# Substitutions in a nanobody directed at an anti-sigma factor antagonist

The surface covered by this nanobody (VHH) is formed by helices and adjoining loops, where hydrophobic side chains lie among polar and charged ones. It belongs to an anti-sigma factor antagonist from a Bacteroidales bacterium, and the sequence used may be a single domain of that protein. All structures and changes in binding described here come from computation, not experiment.

Target: MISINKRDRIDIISINSDRIDALTAENLKNEIARVLNKTHPMVILNLEGVYYIDSTGFGCLLTAYKTARDNYGVLKFACSETKVSESFHILNLNTVFEIFENLEDCIRSFSI

Starting nanobody: EVQLVESGGGLVQAGGSLRLSCVASGITSSDDLMAWYRQPPGNERDWVATIIMDWTPYADSVKGRFTVSRDNAKNTLYLQMNSLEPEDTATYYCWDFEGFIWGQGTLVTVSS

Backbone model:
């Protein structure tokens, strides 16, 4: 369900689906949790190509965010899709999550 | 199709309390994402609060005075407003993620 690429200490998770919904969210949540289950995880969830996220899908993202924080790590999001990005803004989640317009900007944000 | 109806607005004295309701018709999930906004007369619509799962962030201007709750059996989102101030005068709107829509609004007027 996911693809993982490493860039230095950053795990970059890509979603092998154009949707995160009730049908896929539980499995996706478990796969992401395995990546986050370590000390000081540094993870990007790359949502490029994901055009639809339902309520259960957003719950999955929130769970992942909390898990990263609980493990003293960092989870950031790369999201370029307009409707998904608009939902982040209307829910005011852009003040909670670190969201970047593209993967390159998100990777650069980890620089000292 | 999801439809939203806000109610419970009215005239209240400063220091008073009011409870707003937002009834969502149409079948929605129990994990649905919703938000409260308000639009003061002649001003832009301001974010008030969001509910996502068990997490409810609030705008700083209403923290400690306003409480969001949900009754899933009635598909109803509530906004309990305490210690009301004249600056809380606005039309209050709910927004629903599944329907991607706003309600019609309910007017709250707080007199001094």
């Amino acid at each position: 369900m996911i693809s993982i690429n490493k860039r230095d200490r950053i795990d970059i998770i890509s979603i092998n689906s154009d949707r995160i919904d009730a049908l896929t969210a539980e499995n996706l949540k478990n796969e992401i949790a395995r990546v986050l289950n370590k000390t000081h995880p540094m993870v990007i969830l790359n949502l490029e190509g994901v055009y639809y996220i339902d309520s259960t899908g957003f719950g999955c993202l929130l769970t992942a965010y909390k898990t990263a924080r609980d493990n003293y790590g960092v989870l950031k999001f790369a999201c370029s899709e307009t409707k998904v990005s608009e939902s982040f803004h209307i829910l005011n989640l852009n003040t909670v999550f670190e969201i970047f317009e593209n993967l390159e900007d998100c990777i650069r944000s980890f620089s000292i | 199709e999801v439809q939203l109806v806000e109610s419970g607005g009215g005239l209240v004295q400063a220091g008073g309390s009011l409870r707003l309701s937002c009834v969502a018709s149409g079948i929605t999930s129990s994990d649905d994402l919703m938000a409260w906004y308000r639009q003061p007369p002649g001003n832009e619509r301001d974010w008030v609060a969001t509910i996502i799962m068990d997490w409810t962030p609030y705008a700083d201007s209403v923290k400690g005075r306003f409480t969001v709750s949900r009754d899933n059996a009635k598909n109803t989102l509530y906004l309990q407003m305490n210690s009301l101030e004249p600056e809380d005068t606005a039309t209050y709107y709910c927004w629903d993620f599944e329907g991607f829509i706003w309600g019609q609004g309910t007017l709250v007027t707080v007199s001094s």

Residues are numbered sequentially along each chain, without an antibody numbering scheme. Each variant is built on and compared with the baseline, the best design up to that point.

In the starting model, binder Leu33, Ile52, Trp55, Trp95, Phe97 and Phe100 cover a hydrophobic patch that includes target Phe58, Leu62, Ile90, Leu91, Leu93 and Val96. Binder Tyr37 and Thr50 hydrogen-bond to the backbone of target Ile90 and Leu91, respectively, and binder Asp54 forms a salt bridge with target Lys66.

## A35G/F97V

A35G/F97V is predicted to strongly disfavor binding. In the baseline, binder Ala35 (CDR1) grazes target Ile90, while binder Phe97 (CDR3) rests against target Asp54, Phe58 and Ser87. The variant has no reliable pose. Both side chains shrink, so lost packing is a plausible cause, but their effects cannot be separated.

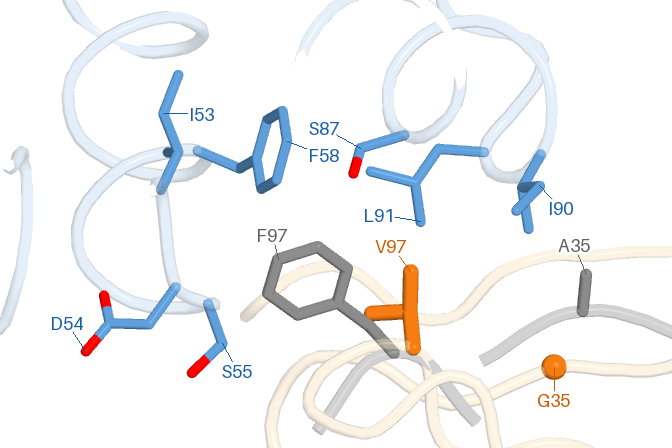
A35G/F97V near target Asp54, Phe58, Ser87 and Ile90, with old side chains in gray, new ones in orange and target residues in blue. In every panel, a dashed line is a polar contact in that particular model; the text counts only contacts that most of the models share.

## L33H/F97R

Predicted affinity after L33H/F97R stands far below that of the baseline. Binder Leu33 (CDR1) ordinarily lies against target Ser55, Phe58 and Leu91, and binder Phe97 also meets Phe58. The variant cannot be placed with confidence. A polar ring and a long cation may be poor partners for this greasy patch.

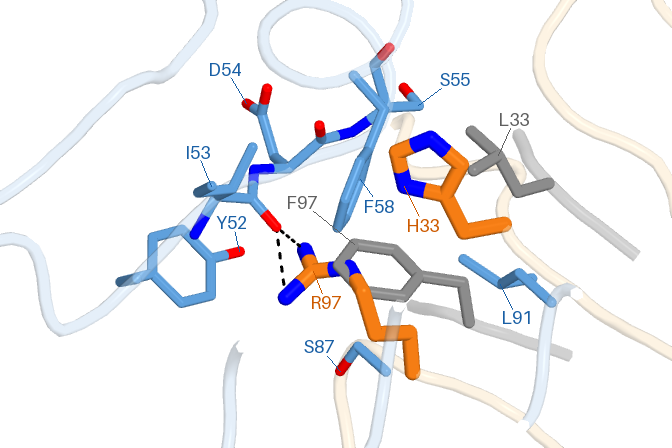
L33H/F97R with target Asp54, Ser55, Phe58 and Leu91.

## A35I

The computed effect of A35I is unfavorable for binding. Binder Ala35 only just reaches target Ile90, but lengthening it yields no dependable model of the complex. The inference is that a bulky, branched side chain has too little room here.

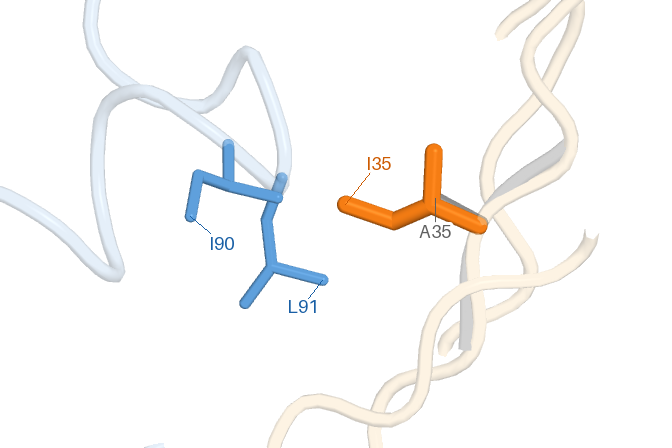
A35I, overlaid on the baseline pose, beside target Ile90 and Leu91.

## M53G/F100P

Against the target, the M53G/F100P variant is predicted to perform far worse than the baseline. Binder Met53 (CDR2) covers target Gly59, and binder Phe100 (CDR3) leans on target Glu86 and Ile90. No convincing pose remains. Besides removing large side chains, glycine loosens a backbone and proline restricts it, so either loop could be distorted.

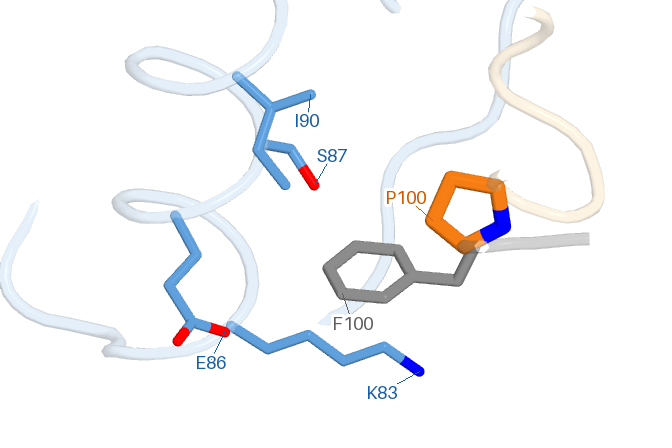
The F100P substitution with target Lys83, Glu86, Ser87 and Ile90.

## D31Y/L33F

The D31Y/L33F variant's modelled affinity decreases. Binder Asp31 (CDR1) starts in marginal contact with target Ser55, and binder Leu33 sits against target Phe58 and Leu91. The variant's position is uncertain. Phenylalanine keeps the hydrophobicity of leucine, so its shape may be the difficulty, although the tyrosine could equally be responsible.

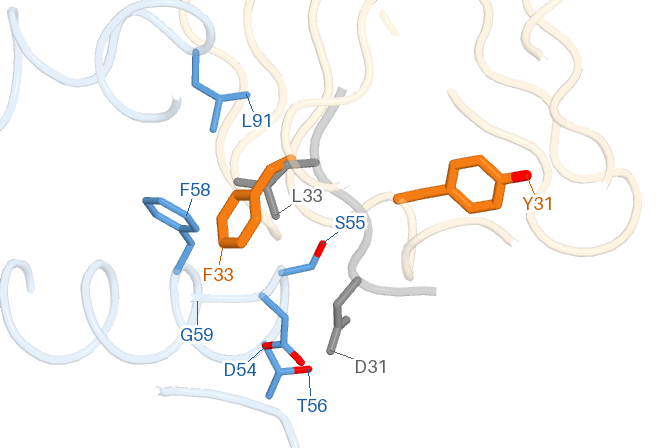
D31Y/L33F, superposed on the baseline pose, with target Asp54, Ser55, Phe58 and Leu91.

## L33W/W95L

L33W/W95L is expected to weigh heavily against binding. Binder Leu33 and Trp95 (CDR3) both contact target Leu91, and Trp95 also covers target Ile90. Exchanging their side chains preserves composition but gives no trustworthy pose, which suggests that the placement of hydrophobic bulk matters.

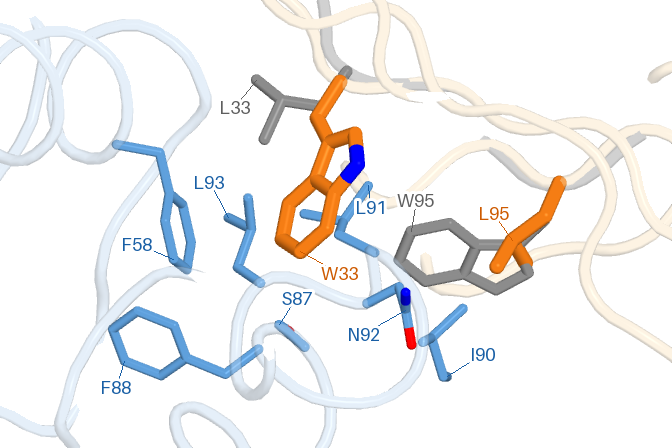
L33W/W95L, overlaid on the baseline pose, with target Phe58, Ile90 and Leu91.

## I52Y

Computed affinity after I52Y falls far below the baseline level. Binder Ile52 (CDR2) fits against target Phe58 and Leu62, whereas the tyrosine variant finds no secure placement. Because this substitution stands alone, the loss belongs to position 52, where a long ring with a polar tip probably cannot occupy the space of a compact aliphatic group.

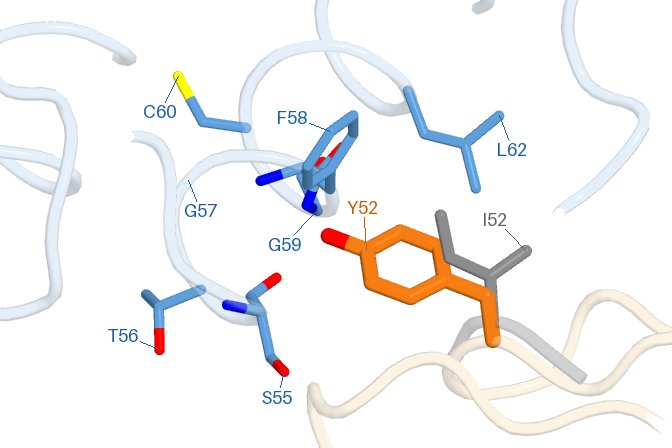
I52Y, superposed on the baseline pose, near target Ser55, Phe58, Gly59 and Leu62.

## F97V/E98I

The predicted effect of F97V/E98I is strongly unfavorable. It removes the ring of binder Phe97 from target Asp54, Phe58 and Ser87, and replaces binder Glu98, which brushes target Ser55. The resulting pose is unreliable. Both variants containing Val97 fare badly, which casts suspicion on valine without isolating it.

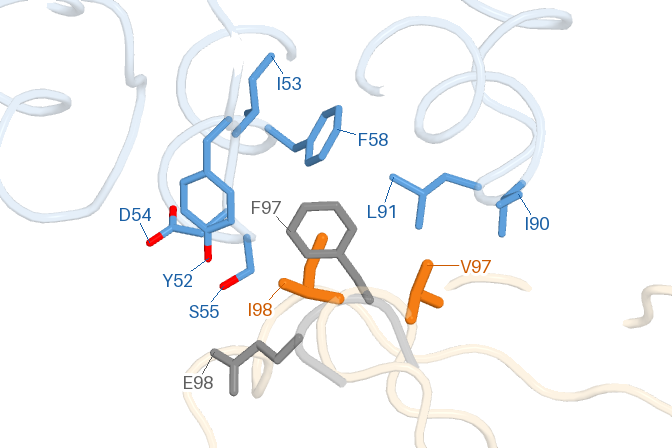
F97V/E98I with target Tyr52, Asp54, Ser55 and Phe58.

## D31N

In the prediction, the D31N variant performs far better than the baseline. Binder Asp31 hardly reaches target Ser55, and Asn31 has no persistent target contact. The gains appear elsewhere: binder Tyr37 and Trp102, both framework residues, settle against target Ile90, and binder Phe97 reaches target Tyr52.

Removing a negative charge near target Asp54 may let the nanobody seat more closely, though the contacts do not establish this. The earlier Tyr31 also removes that charge, but is bulkier and comes paired with L33F. D31N is carried forward in the new baseline.

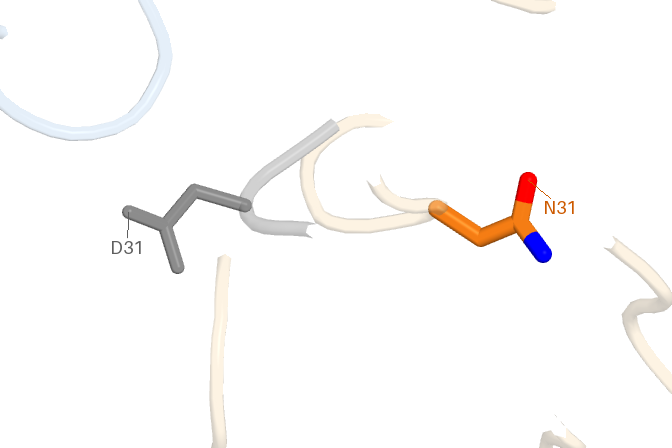
D31N, with the previous binder overlaid on the new pose and no target residue near enough to be drawn.

## T50S/F100L

The T50S/F100L variant's predicted affinity drops sharply. Serine keeps the hydrogen bond from binder position 50 (CDR2) to the backbone of target Leu91, but loses the packing that threonine provides there. Binder Phe100, which in this baseline rests on target Lys83 and Glu86, becomes a leucine with no lasting contact.

Target Phe58 also loses binder Ile52 while gaining binder Phe97. The smaller side chains seem to leave the interface less well filled.

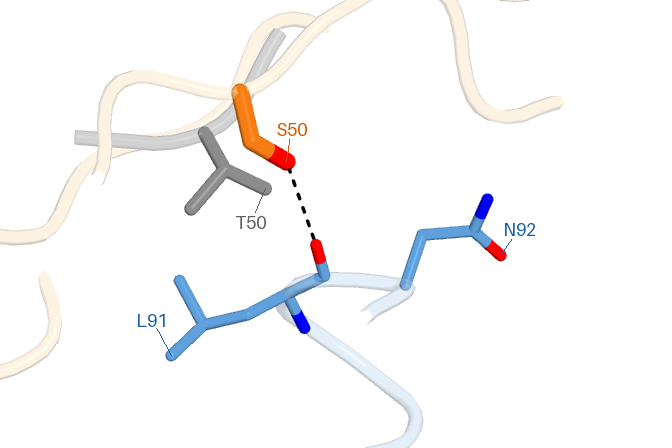
The T50S substitution beside target Leu91 and Asn92.

## I52Y/F100Y

I52Y/F100Y markedly disfavors binding in the model. Baseline contacts run from binder Ile52 to target Phe58, Leu62 and Leu93, and from binder Phe100 to target Lys83 and Glu86. The variant has no well-defined pose. I52Y alone is very damaging in the starting design and could account for this result, so little is learned about Tyr100.

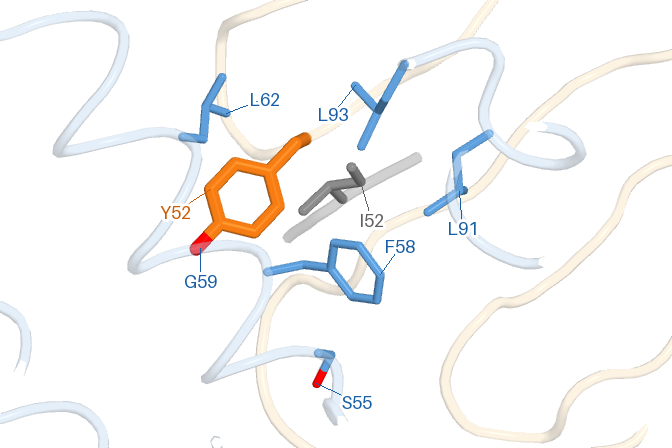
The I52Y substitution with target Phe58, Leu62, Leu91 and Leu93.

## P57K/F97H

Predicted affinity after P57K/F97H stands far above that of the baseline. Binder Pro57 (CDR2) has no stable target contact, whereas Lys57 lies against target Val96, presumably through its aliphatic stem. Binder Phe97 offers only packing, against target Tyr52, Ile53, Asp54 and Ser87. His97 meets target Tyr52 and Phe58 and adds hydrogen bonds to target Ser87 and the Ile53 backbone.

Binder Asp32 also gains a hydrogen bond to target Ser55. Histidine appears to satisfy polar groups that phenylalanine can only cover, but the credit cannot be divided between the substitutions. Both enter the baseline.

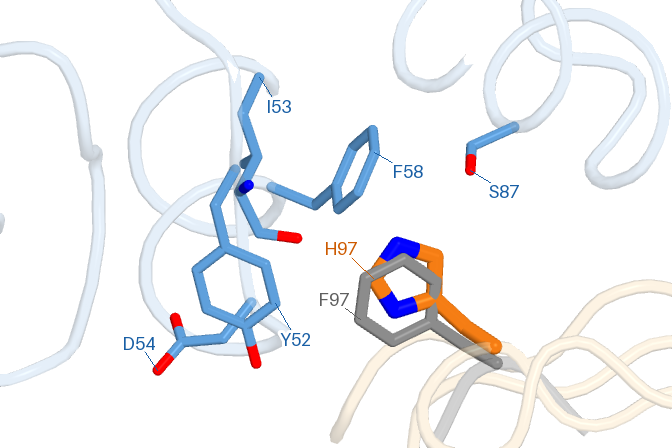
The F97H substitution with target Tyr52, Ile53, Phe58 and Ser87.

## L33Y/H97Y

The modelled effect of L33Y/H97Y is highly unfavorable. Binder Tyr33 stays against target Asp54 and Ser55 and hydrogen-bonds to the Ser55 backbone, but gives up leucine's contacts with target Phe58 and Leu91. Binder Tyr97 retains the bond to the target Ile53 backbone, yet loses the bond to target Ser87 and the contact with target Tyr52. The new hydrogen bond apparently does not repay these losses.

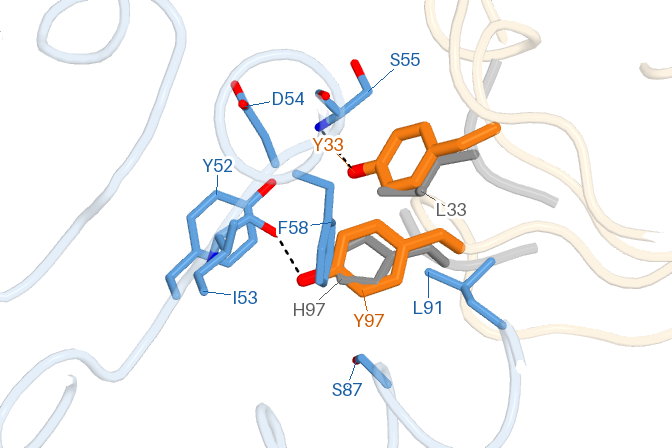
L33Y/H97Y with target Ile53, Ser55, Phe58, Ser87 and Leu91.

## D32L/T50N

The D32L/T50N variant is computed to perform worse than the baseline. Binder Leu32 cannot form the hydrogen bond that Asp32 makes to target Ser55, and merely skims it. Binder Asn50, like serine before it, keeps the backbone bond to target Leu91 without the packing.

Binder Met53 picks up target Thr56, but binder Leu33 leaves target Asp54 and binder Trp55 leaves target Leu93 and Val96. The decline may therefore reflect both polar and hydrophobic losses.

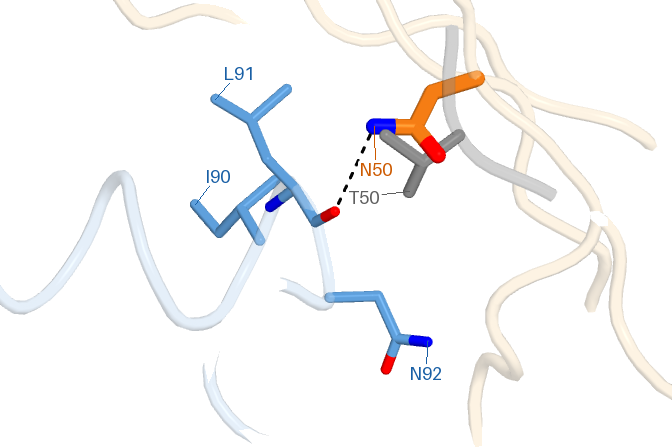
The T50N substitution with target Ile90, Leu91 and Asn92.

## L33H/W55Y

The L33H/W55Y variant's expected affinity decreases. Binder His33 holds none of leucine's contacts with target Asp54, Ser55, Phe58 and Leu91. In CDR2, binder Trp55 spans target Leu62, Leu93 and Val96, while the smaller Tyr55 reaches only Leu62.

Binder Met34 now meets target Ser55 and Leu91, and binder Lys57 hydrogen-bonds to target Thr95. These additions may offset part of the lost hydrophobic coverage.

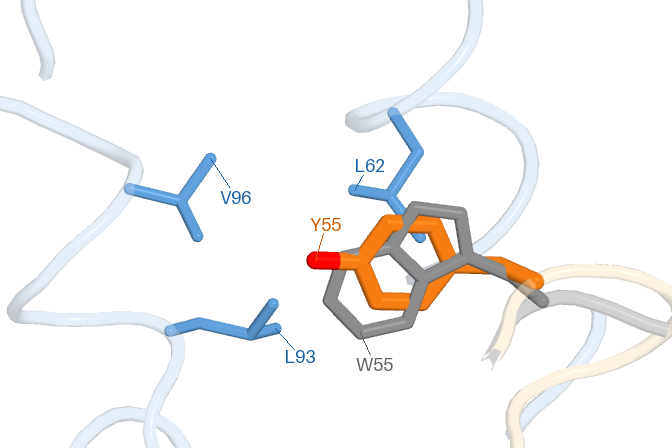
The W55Y substitution facing target Leu62, Leu93 and Val96.

## T56L/H97N

T56L/H97N is predicted to favor binding. Binder position 56 (CDR2) has no sustained target contact as either threonine or leucine. Binder Asn97 preserves histidine's hydrogen bonds to target Ser87 and the Ile53 backbone, while shedding the ring contacts with target Tyr52 and Phe58.

An aromatic ring thus seems dispensable at position 97 when those bonds are made. The contacts do not explain the gain, which could arise from a better fit of the amide or an indirect effect of Leu56. Both substitutions join the baseline.

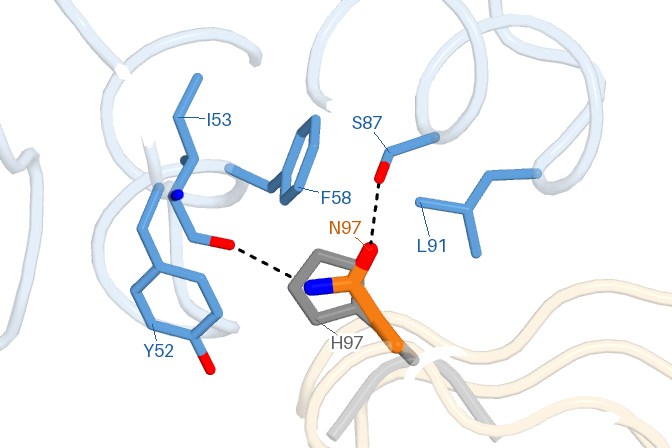
The H97N substitution with target Tyr52, Ile53, Phe58 and Ser87.

## T50I

Modelled affinity after T50I lies far below that of the baseline. Binder Ile50 still touches target Leu91 but has no hydroxyl with which to bond to its backbone. This complements the serine and asparagine variants, which keep the bond and lose the packing. Threonine probably suits the site because it supplies both, although only the isoleucine is tested alone.

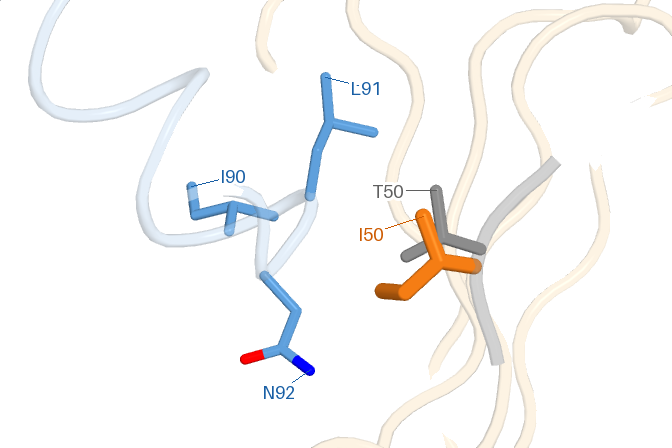
T50I beside target Ile90, Leu91 and Asn92.

## A35Y/W55Y

The predicted effect of A35Y/W55Y is severely unfavorable. Binder Ala35, at the edge of target Ile90, becomes much larger, while binder Trp55, lying across target Leu62, Leu93 and Val96, becomes smaller. No credible pose emerges. Crowding at position 35 would agree with A35I, and reduced coverage at position 55 may contribute.

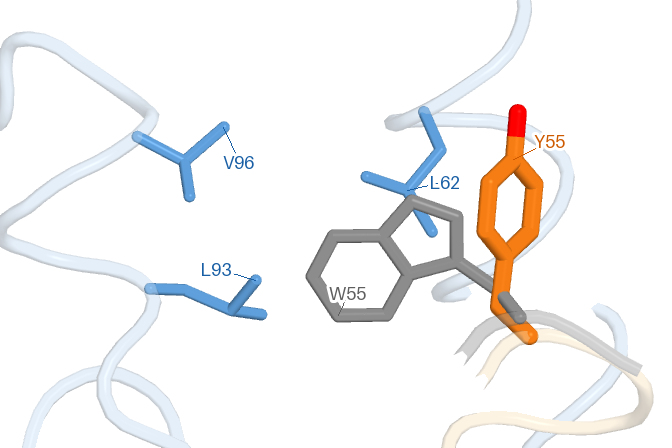
The W55Y substitution, overlaid on the baseline pose, with target Leu62, Leu93 and Val96.

## The final design and what the target prefers

The best design overall carries D31N/T56L/P57K/F97N, with position 97 reached by way of histidine. It is predicted to bind far better than the starting nanobody, and its interface is modelled with confidence.

Final nanobody: EVQLVESGGGLVQAGGSLRLSCVASGITSSNDLMAWYRQPPGNERDWVATIIMDWLKYADSVKGRFTVSRDNAKNTLYLQMNSLEPEDTATYYCWDNEGFIWGQGTLVTVSS

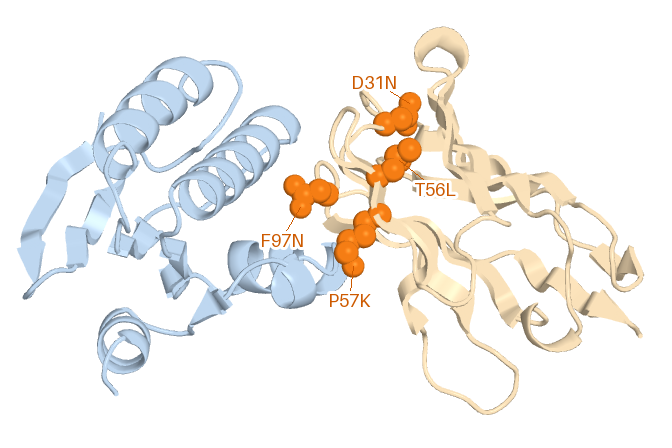
The final complex, with the target in pale blue, the binder in pale orange and side chains that differ from the start as orange spheres.

The predictions favor closely fitted hydrophobic coverage of target Phe58, Leu62, Ile90, Leu91, Leu93 and Val96. On the binder, this means aliphatic Leu33 and Ile52, broad rings at Trp55 and Trp95, and a small Ala35. Binder Phe100 lies over target Lys83 and Glu86, and framework residues Tyr37, Trp47 and Trp102 support the contact at target Ile90 and Asn92.

Around this core, the predictions favor well-placed polar groups. Binder Thr50 both bonds to and lies against target Leu91, and binder Tyr37 bonds to the target Ile90 backbone. Asparagine or histidine at binder position 97 links target Ser87 with the Ile53 backbone, and binder Asp32 engages target Ser55. Neutral asparagine is preferred to aspartate at binder position 31. Binder Lys57, which reaches target Val96, and Leu56 belong to improved variants but are not tested alone.

The clearest things to avoid, each predicted to weaken binding on its own, are isoleucine at binder position 35, tyrosine at 52 and replacement of the Thr50 hydroxyl by a hydrophobic group. Paired substitutions also argue, less conclusively, against rings at binder position 33, smaller side chains at 55, 95 or 100, and valine, arginine or tyrosine at 97.